A minibinder for the Riemerella DNA-packaging protein

This site posed a mostly polar problem: its helices and loops offered lysines and arginines mixed with serines and asparagine, and little exposed hydrocarbon. Such groups are already well solvated, so a binder must repay the cost of taking them out of water. The target was a Riemerella DNA-packaging protein, possibly just one domain, and the binder had 79 residues. All structures and binding effects here were predicted by computation, not measured.

Target sequence: MRISKQLKEKLRPDKIKSALCLELDISRSTLNRWLSKENDKIANLIVIDAINKITGLTQEEIFEKKQK

Starting binder: SEEEPVKVPGVTEEEMDFIEDVVFDATPEEAAAAKGGKLTKKQKKVAKLSKKQKKKVQKQVKKDMPEEAPVAKAIFKAN

Predicted starting complex, target first:
């Protein structure tokens, strides 16, 4: 799954991104790699809950919706 | 301690982290400006790398953050 553009924009302020890194106990470069690639790290319920706590975005808003 | 190390010869891990953060966080407007040679202050720090370091870093950015690789290319091409 890929992150939505809305999430990427919400994380662009340095304070917000740093708060998420602190919540997850990861480096900024680790978070950037997770956010950029299609991978399973972001789809983890612990990570999704942290994103919701820090940004206010719902699980449905966190991921890009693919139209089929 | 358990994260995959980012290893680029001649660039410290701290420098690589800063570079990828600057590249990832660029807005569409900042990325477009970089293509025109107008860099933010943080982007100017990234652009100070030697040409050999830039080549290696761009390869690593493409591997780590493929969607953002064109932004790194624009920053490095600006000077």
């Amino acid at each position: 799954m890929r992150i939505s553009k809305q999430l990427k924009e919400k994380l662009r302020p340095d304070k917000i991104k740093s708060a998420l890194c602190l919540e997850l106990d990861i480096s900024r470069s680790t978070l950037n790699r997770w956010l950029s690639k299609e991978n399973d790290k972001i789809a983890n319920l612990i990570v999704i809950d942290a994103i919701n706590k820090i940004t206010g975005l719902t699980q449905e808003e966190i991921f890009e919706k693919k139209q089929k | 301690s358990e994260e995959e190390p980012v290893k680029v010869p001649g660039v410290t891990e701290e420098e690589m982290d800063f570079i990828e953060d600057v590249v990832f966080d660029a807005t569409p407007e900042e990325a477009a400006a970089a293509k025109g040679g107008k860099l933010t202050k943080k982007q100017k720090k990234v652009a100070k790398l030697s040409k050999k370091q830039k080549k290696k870093v761009q390869k690593q950015v493409k591997k780590d953050m493929p969607e953002e690789a064109p932004v790194a290319k624009a920053i490095f091409k600006a000077n």

The starting binder approached with its first helix and a loop following its fourth. At each step a script modified the baseline, meaning the best design so far. Substituted residues always belong to the binder, and their contact partners to the target.

1. Phe24 to Met with Glu67 to Tyr was computed to be favorable and became the baseline. In the first helix, Met24 lay against target Lys8, Asn32, Leu35 and Ser36, as phenylalanine had. In the loop, Tyr67 replaced a salt bridge to Arg2 with packing against Arg2 and Ser36, plausibly offering a broader surface. The pose shifted, and the binder's Lys7 took over from its Asp17 in hydrogen bonding to Ser29. Neither substitution could be credited alone.

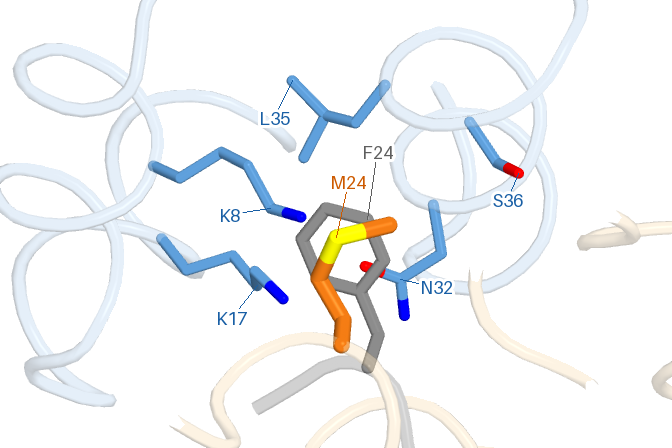
Phe24 to Met near target Lys8, Asn32, Leu35 and Ser36, with the old side chain gray, the new one orange and target residues blue. Dashes in these pictures mark polar contacts in a single prediction; the text counts only contacts that most of the models share.

2. Glu15 to Gln with Glu20 to Gln gave a poorer predicted binder. Both sat in the first helix, but position 15 had no lasting target contact in either form. Glu20 had rested against Ser29 and hydrogen bonded to it, whereas Gln20 only grazed Ser29 and Asn32. The binder's Lys7 also let go of Ser29, suggesting that the carboxylate helped organize this patch.

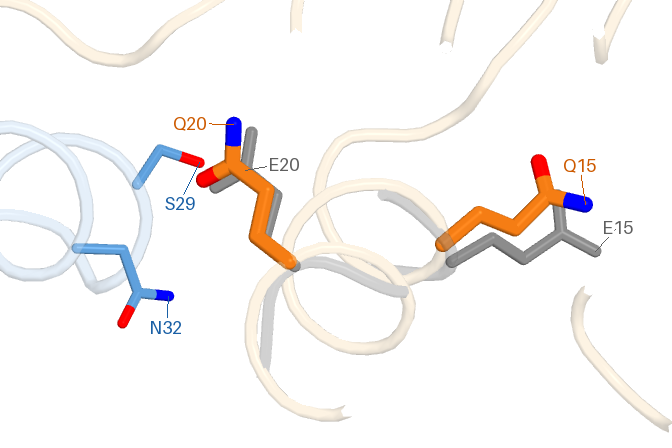
Glu20 to Gln and Glu15 to Gln, with target Ser29 and Asn32.

3. With Asp17 to Asn and Glu20 to Gln, predicted binding was weaker. Asn17, in the first helix, leaned on Arg28 just as aspartate had. Gln20 kept the hydrogen bond to Ser29 but lost the packing, and the binder's Lys7 again lost its bond. Retaining a hydrogen bond at position 20 was apparently not enough.

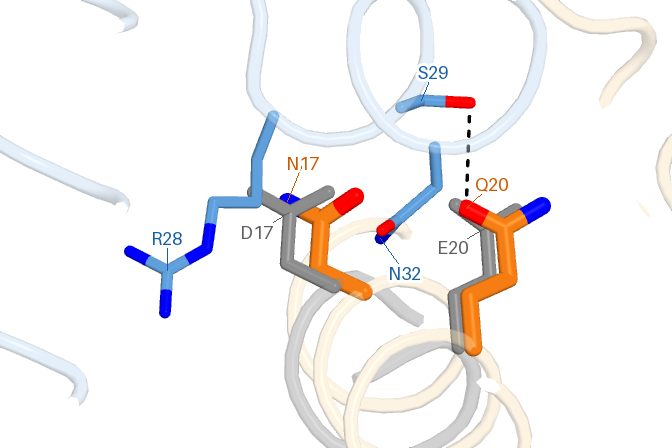
Glu20 to Gln and Asp17 to Asn beside target Arg28, Ser29 and Asn32.

4. Glu2 to Lys, Asp17 to Asn and Pro70 to Asp were together favored by the calculation and carried forward. In the N-terminal loop, previously unengaged position 2 formed a salt bridge with the target's Asp25, a plausible but unisolated source of the gain. Asn17 stayed against Arg28, and position 70, in the fifth helix, had no persistent partner before or after.

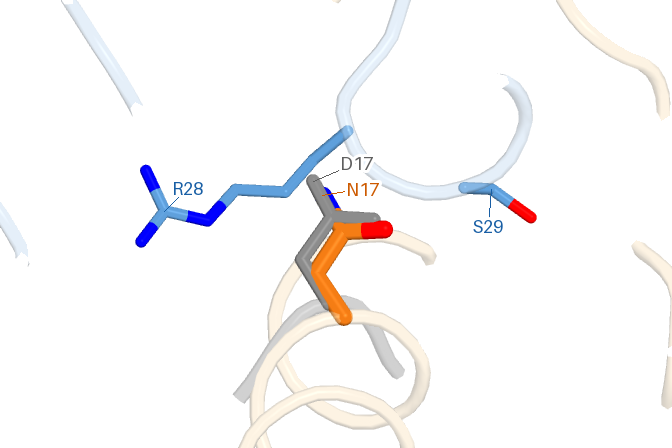
Asp17 to Asn beside target Arg28 and Ser29.

5. On changing Met24 to Gln and Tyr67 to Glu, predicted affinity fell sharply. Gln24 left Lys8 but stayed against Asn32 and Leu35, adding hydrogen bonds to Lys17 and the Asn32 backbone. Glu67 recovered the Arg2 salt bridge at the expense of tyrosine's packing and backbone bond to Ser36. The binder's Lys63 also lost its backbone bond to Lys37. The new polar interactions probably did not repay the desolvation and lost packing.

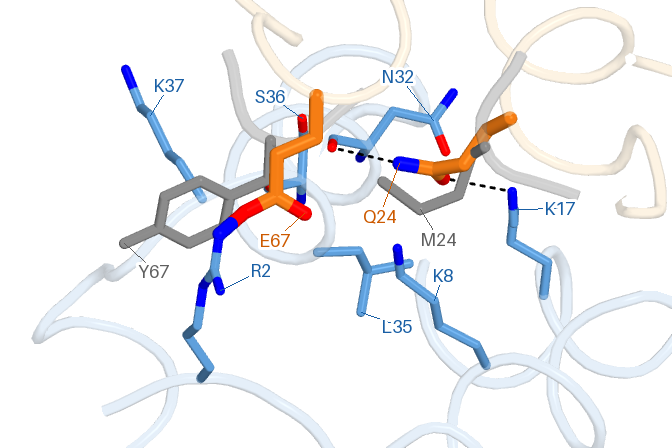
Met24 to Gln and Tyr67 to Glu among target Arg2, Lys17, Asn32, Leu35 and Ser36.

6. The combination of Glu4 to Asp, Met65 to Ile and Pro66 to Met was strongly disfavored by the calculation. All were loop residues: Glu4 had hydrogen bonded to Ser27 and Thr30, Met65 had covered Asn32 and Ser36, and Pro66 had rested on Lys37. The variant could not be placed reliably, so shorter reach, added branching and a looser backbone remained only candidate causes.

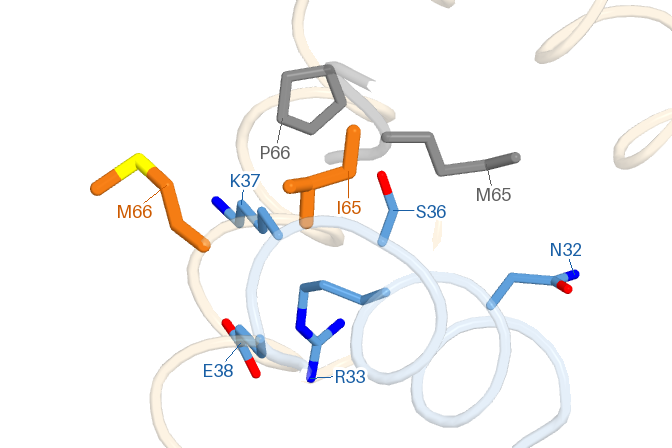
Met65 to Ile and Pro66 to Met, laid onto the earlier pose near target Asn32, Ser36 and Lys37.

7. Glu20 to Gln with Gly36 to Lys made a much poorer predicted binder. Position 36, in the binder's second helix, had no stable target contact with either residue. Gln20 slipped to the margins of Ser29 and Asn32, and the binder's Lys7 lost Ser29. The binder's Met24 gained contact with Ser36, evidently without compensating.

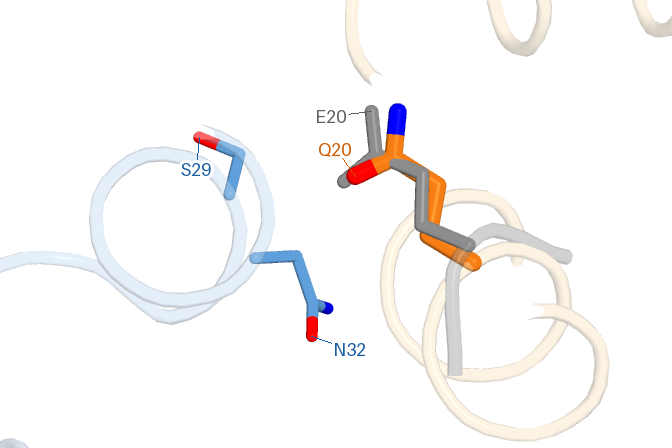
Glu20 to Gln near target Ser29 and Asn32.

8. Glu20 to Phe, Met24 to Gln and Tyr67 to Glu were computed to be highly unfavorable. No trustworthy pose emerged, although the latter pair had still yielded one in step 5. Phenylalanine cannot reproduce the side-chain hydrogen bond from Glu20 to Ser29, which may have further undermined an already weakened interface.

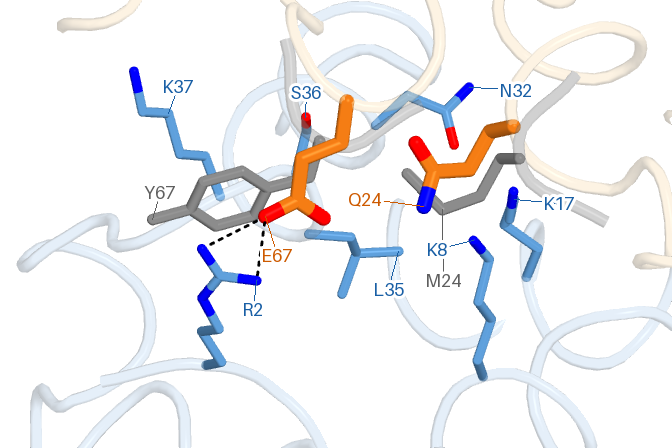
Met24 to Gln and Tyr67 to Glu, with target Arg2, Lys8, Asn32, Leu35 and Ser36.

9. Predicted binding was far weaker after Lys2 to Glu, Glu20 to Gln and Tyr67 to Glu. The salt bridge to target Asp25 disappeared, and Gln20 hardly reached Ser29. Glu67 paired with Arg2 and this time held Ser36. Elsewhere on the binder, Asn17 replaced Lys7 at Ser29, while Asp21 stopped packing against Arg28. With several patches disturbed, no single cause stood out.

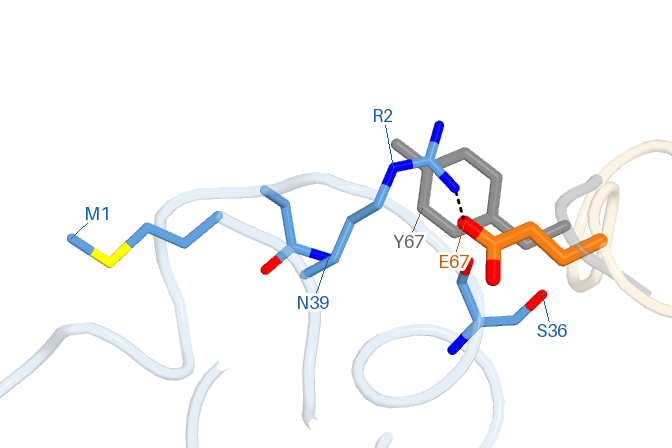
Tyr67 to Glu near target Arg2, Ser36 and Asn39.

10. With Gly36 to Lys and Lys62 to Glu, predicted affinity rose, and this variant became the baseline. Neither position, in the second and fourth helices respectively, engaged the target steadily before or after, and the binder's Met24 even lost contact with Lys8. The contacts did not explain the gain, though an effect on helix stability was conceivable. Acceptance of Lys36 here pointed to Gln20 as the likelier problem in step 7.

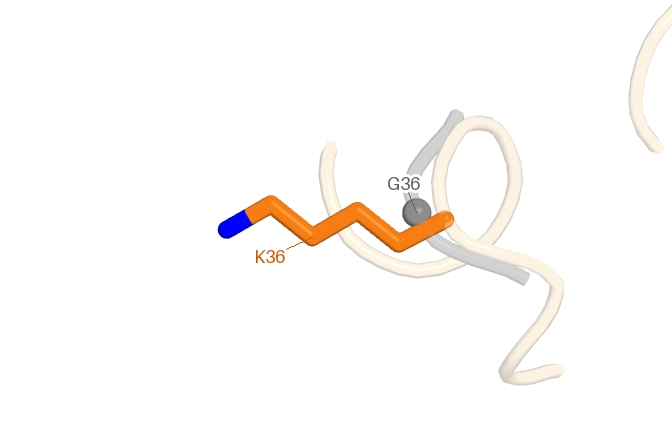
Gly36 to Lys, with no target residue close enough to be drawn.

11. Glu4 to Arg, Lys7 to Tyr and Met65 to Ala were heavily disfavored by the calculation. These loop positions had supplied hydrogen bonds to Ser27 and Ser29 and packing over Asn32 and Ser36. Removing Lys7 might have eased repulsion from Arg33, but arginine added positive charge and alanine offered little surface. No dependable pose remained to separate these effects.

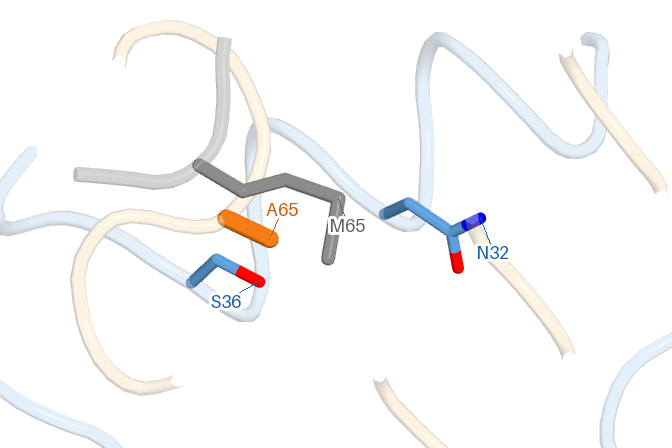
Met65 to Ala beside target Asn32 and Ser36.

12. A far poorer predicted binder resulted from Asp21 to Leu, Pro66 to Ala and Tyr67 to Gln. In the first helix, Asp21 had formed salt bridges with Lys17 and Arg28 and a hydrogen bond with Asn32, despite lying near the target's Asp14. Leucine can supply none of these. The loop also gave up the proline and ring that had met Lys37, Arg2 and Ser36, and the binding geometry became uncertain.

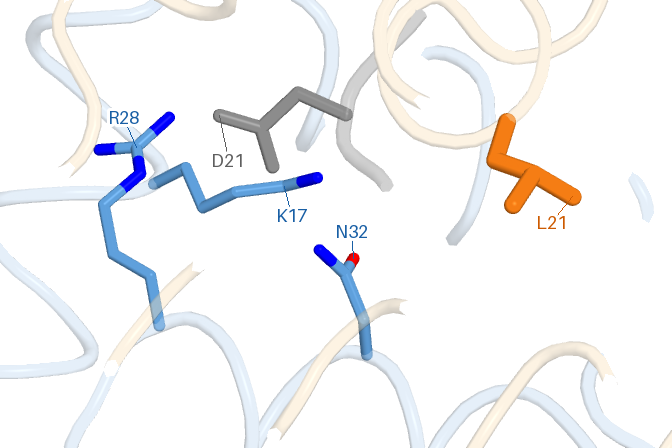
Asp21 to Leu, laid onto the earlier pose among target Lys17, Arg28 and Asn32.

13. Asp25 to Leu, Ala26 to Leu and Thr27 to Asn caused a steep fall in predicted affinity. The binder's Asp25, ending the first helix, had paired with Lys17 and held Arg12 through packing and a backbone hydrogen bond. The next two residues, in a loop, had only brushed Arg12. Losing the acid was the likeliest explanation, but the variant had no reliable placement to confirm it.

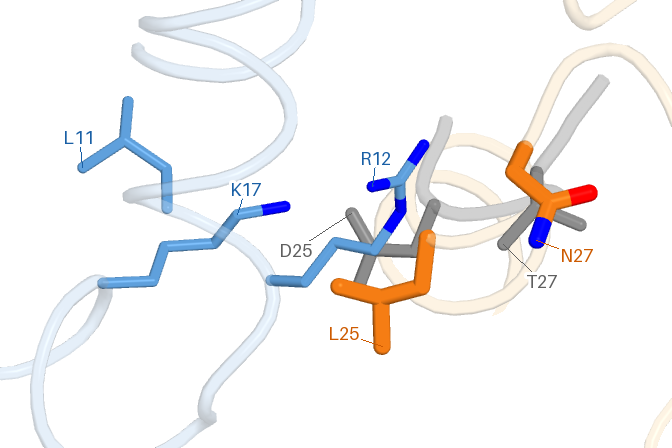
Asp25 to Leu and Thr27 to Asn, laid onto the earlier pose near target Arg12 and Lys17.

14. Glu4 to Asp with Glu20 to Gln was computed to be very unfavorable. The shorter Asp4 lost the hydrogen bond to Ser27 and merely skimmed Ser29. Gln20 and the binder's Lys7 both lost their bonds to Ser29. Although each substitution looked conservative, this serine-rich patch seemed sensitive to reach and charge.

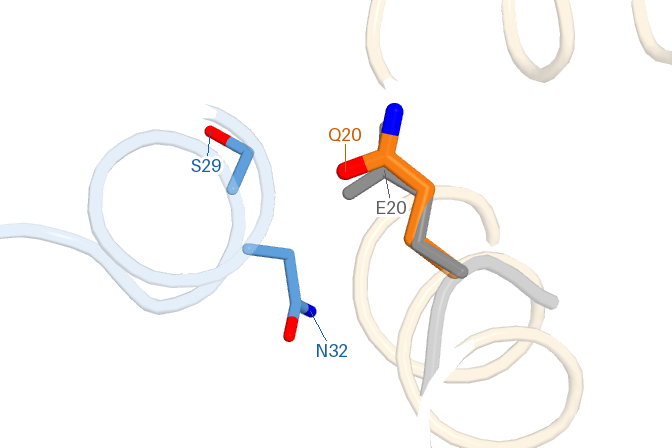
Glu20 to Gln beside target Ser29 and Asn32.

15. Glu13 to Gln, Asp64 to Glu and Tyr67 to Gln left predicted binding much weaker. Yet Gln13, in the first helix, gained a hydrogen bond to Ser29, and Glu64, in the fourth, turned a marginal contact into a salt bridge with Arg33. Gln67 kept hold of Ser36 and hydrogen bonded to Arg2 instead of lying against it. Perhaps the ring was worth more than these bonds, though the contacts gave no clear explanation.

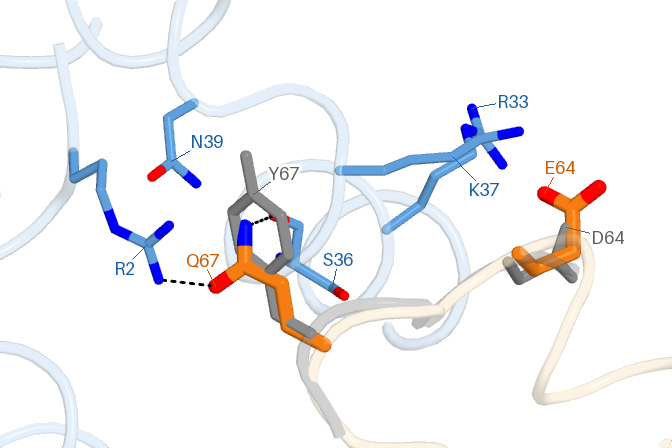
Tyr67 to Gln and Asp64 to Glu near target Arg2, Arg33 and Ser36.

16. Glu15 to Gln with Glu20 to Gln, repeated on the newer baseline, was strongly disfavored by the calculation. Position 15 again had no regular partner. Gln20 remained against Ser29 but without a hydrogen bond, and the binder's Lys7 lost its own. As in step 2, neutralizing these acids apparently loosened the hold on Ser29.

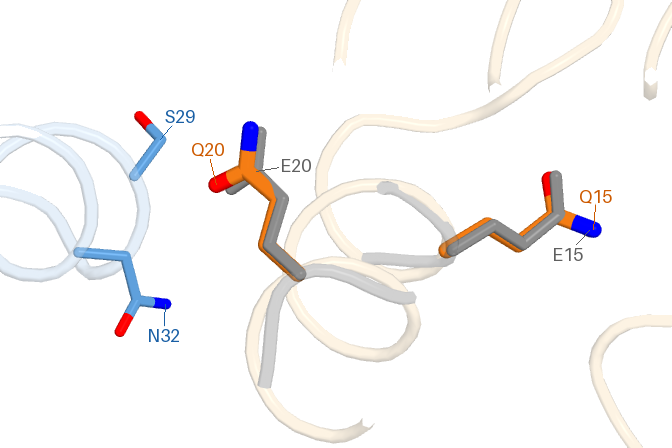
Glu20 to Gln and Glu15 to Gln, shown with target Ser29 and Asn32.

17. Predicted affinity fell markedly with Asn17 to His, Glu20 to Arg and Ala26 to Gly. The pose shifted, and position 17 moved from Arg28 to Ser29. Arg20 spread over Ser29, Asn32 and Arg33 but lost the hydrogen bond and placed positive charge beside Arg33, probably a repulsive arrangement. Position 26 stayed peripheral, while the binder lost its Lys7 bond to Ser29 and its Asp25 packing against Arg12.

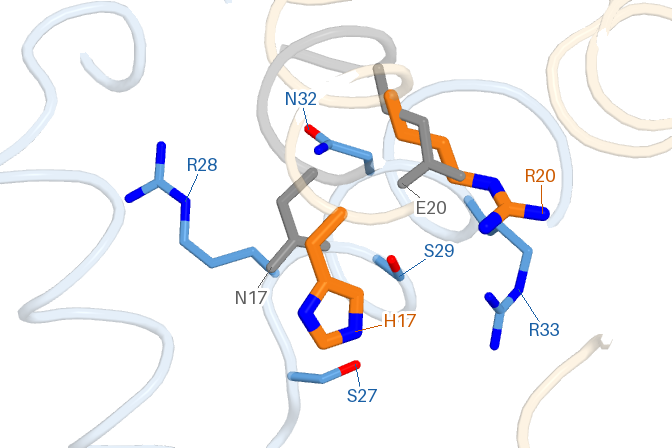
Glu20 to Arg and Asn17 to His near target Arg28, Ser29, Asn32 and Arg33.

18. Pro28 to Arg with Pro66 to Asp produced a much poorer predicted binder. Pro28, in the second helix, had no sustained target contact, whereas Pro66 had supported Lys37. Prolines restrict the backbone, so replacing both may have loosened the binder's shape. The modelled complex was too uncertain to assign new contacts.

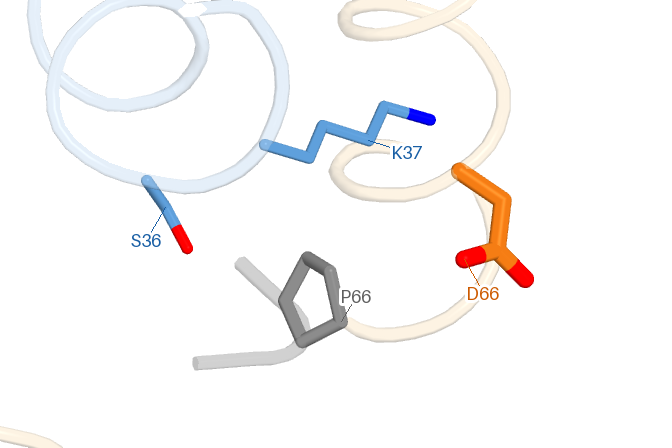
Pro66 to Asp, laid onto the earlier pose near target Ser36 and Lys37.

19. Met65 to Ile with Pro66 to Asp was computed to be strongly unfavorable. Ile65 kept Ser36 but lost Asn32, and Asp66 left Lys37 for a salt bridge with Arg2. In the shifted pose, the binder gained contacts with Arg12 and Lys8, but its Lys7 and Glu20 both released Ser29. This loop apparently helped position the whole binder.

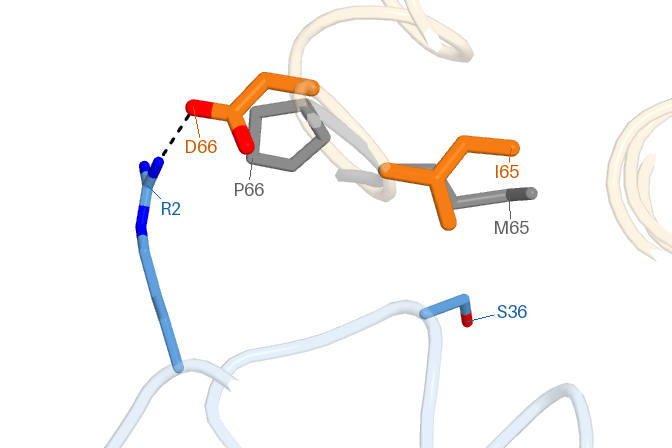
Pro66 to Asp and Met65 to Ile near target Arg2 and Ser36, with the old binder laid onto the new pose.

The best design overall came from step 10 and included the substitutions from steps 1 and 4. It was a far better predicted binder than the start, with a confidently modelled interface.

Final binder: SKEEPVKVPGVTEEEMNFIEDVVMDATPEEAAAAKKGKLTKKQKKVAKLSKKQKKKVQKQVEKDMPYEADVAKAIFKAN

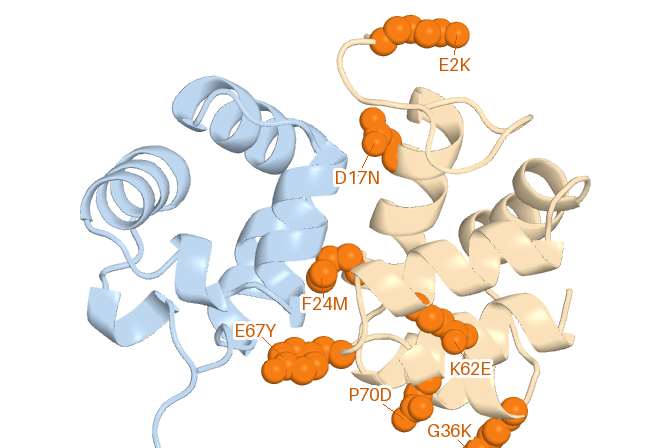
The final complex, with the target pale blue, the binder pale orange and side chains that differ from the start as orange spheres.

The predictions favored acids in the binder's first helix: Asp21 facing target Lys17, Arg28 and Asn32, Asp25 facing Lys17 and Arg12, and Glu20 at Ser29. Every variant that replaced Glu20 was disfavored, although it was never changed alone. Nearby, the binder's Glu4 and Lys7 supplied long polar side chains for Ser27 and Ser29, while position 17 accepted a neutral amide against Arg28.

Around target Asn32, Leu35 and Ser36, the calculation favored a nonpolar side chain such as Met24. It also favored keeping the binder's Met65, Pro66 and aromatic Tyr67 against Asn32, Ser36, Lys37 and Arg2, flanked by the Lys63 backbone bond to Lys37 and Glu68 pairing with Lys8. With the caveat that substitutions always came in groups, the things to avoid were neutralizing or reversing the interface acids, shortening Glu4, replacing Pro66, and trading close packing for extra hydrogen bonds or salt bridges.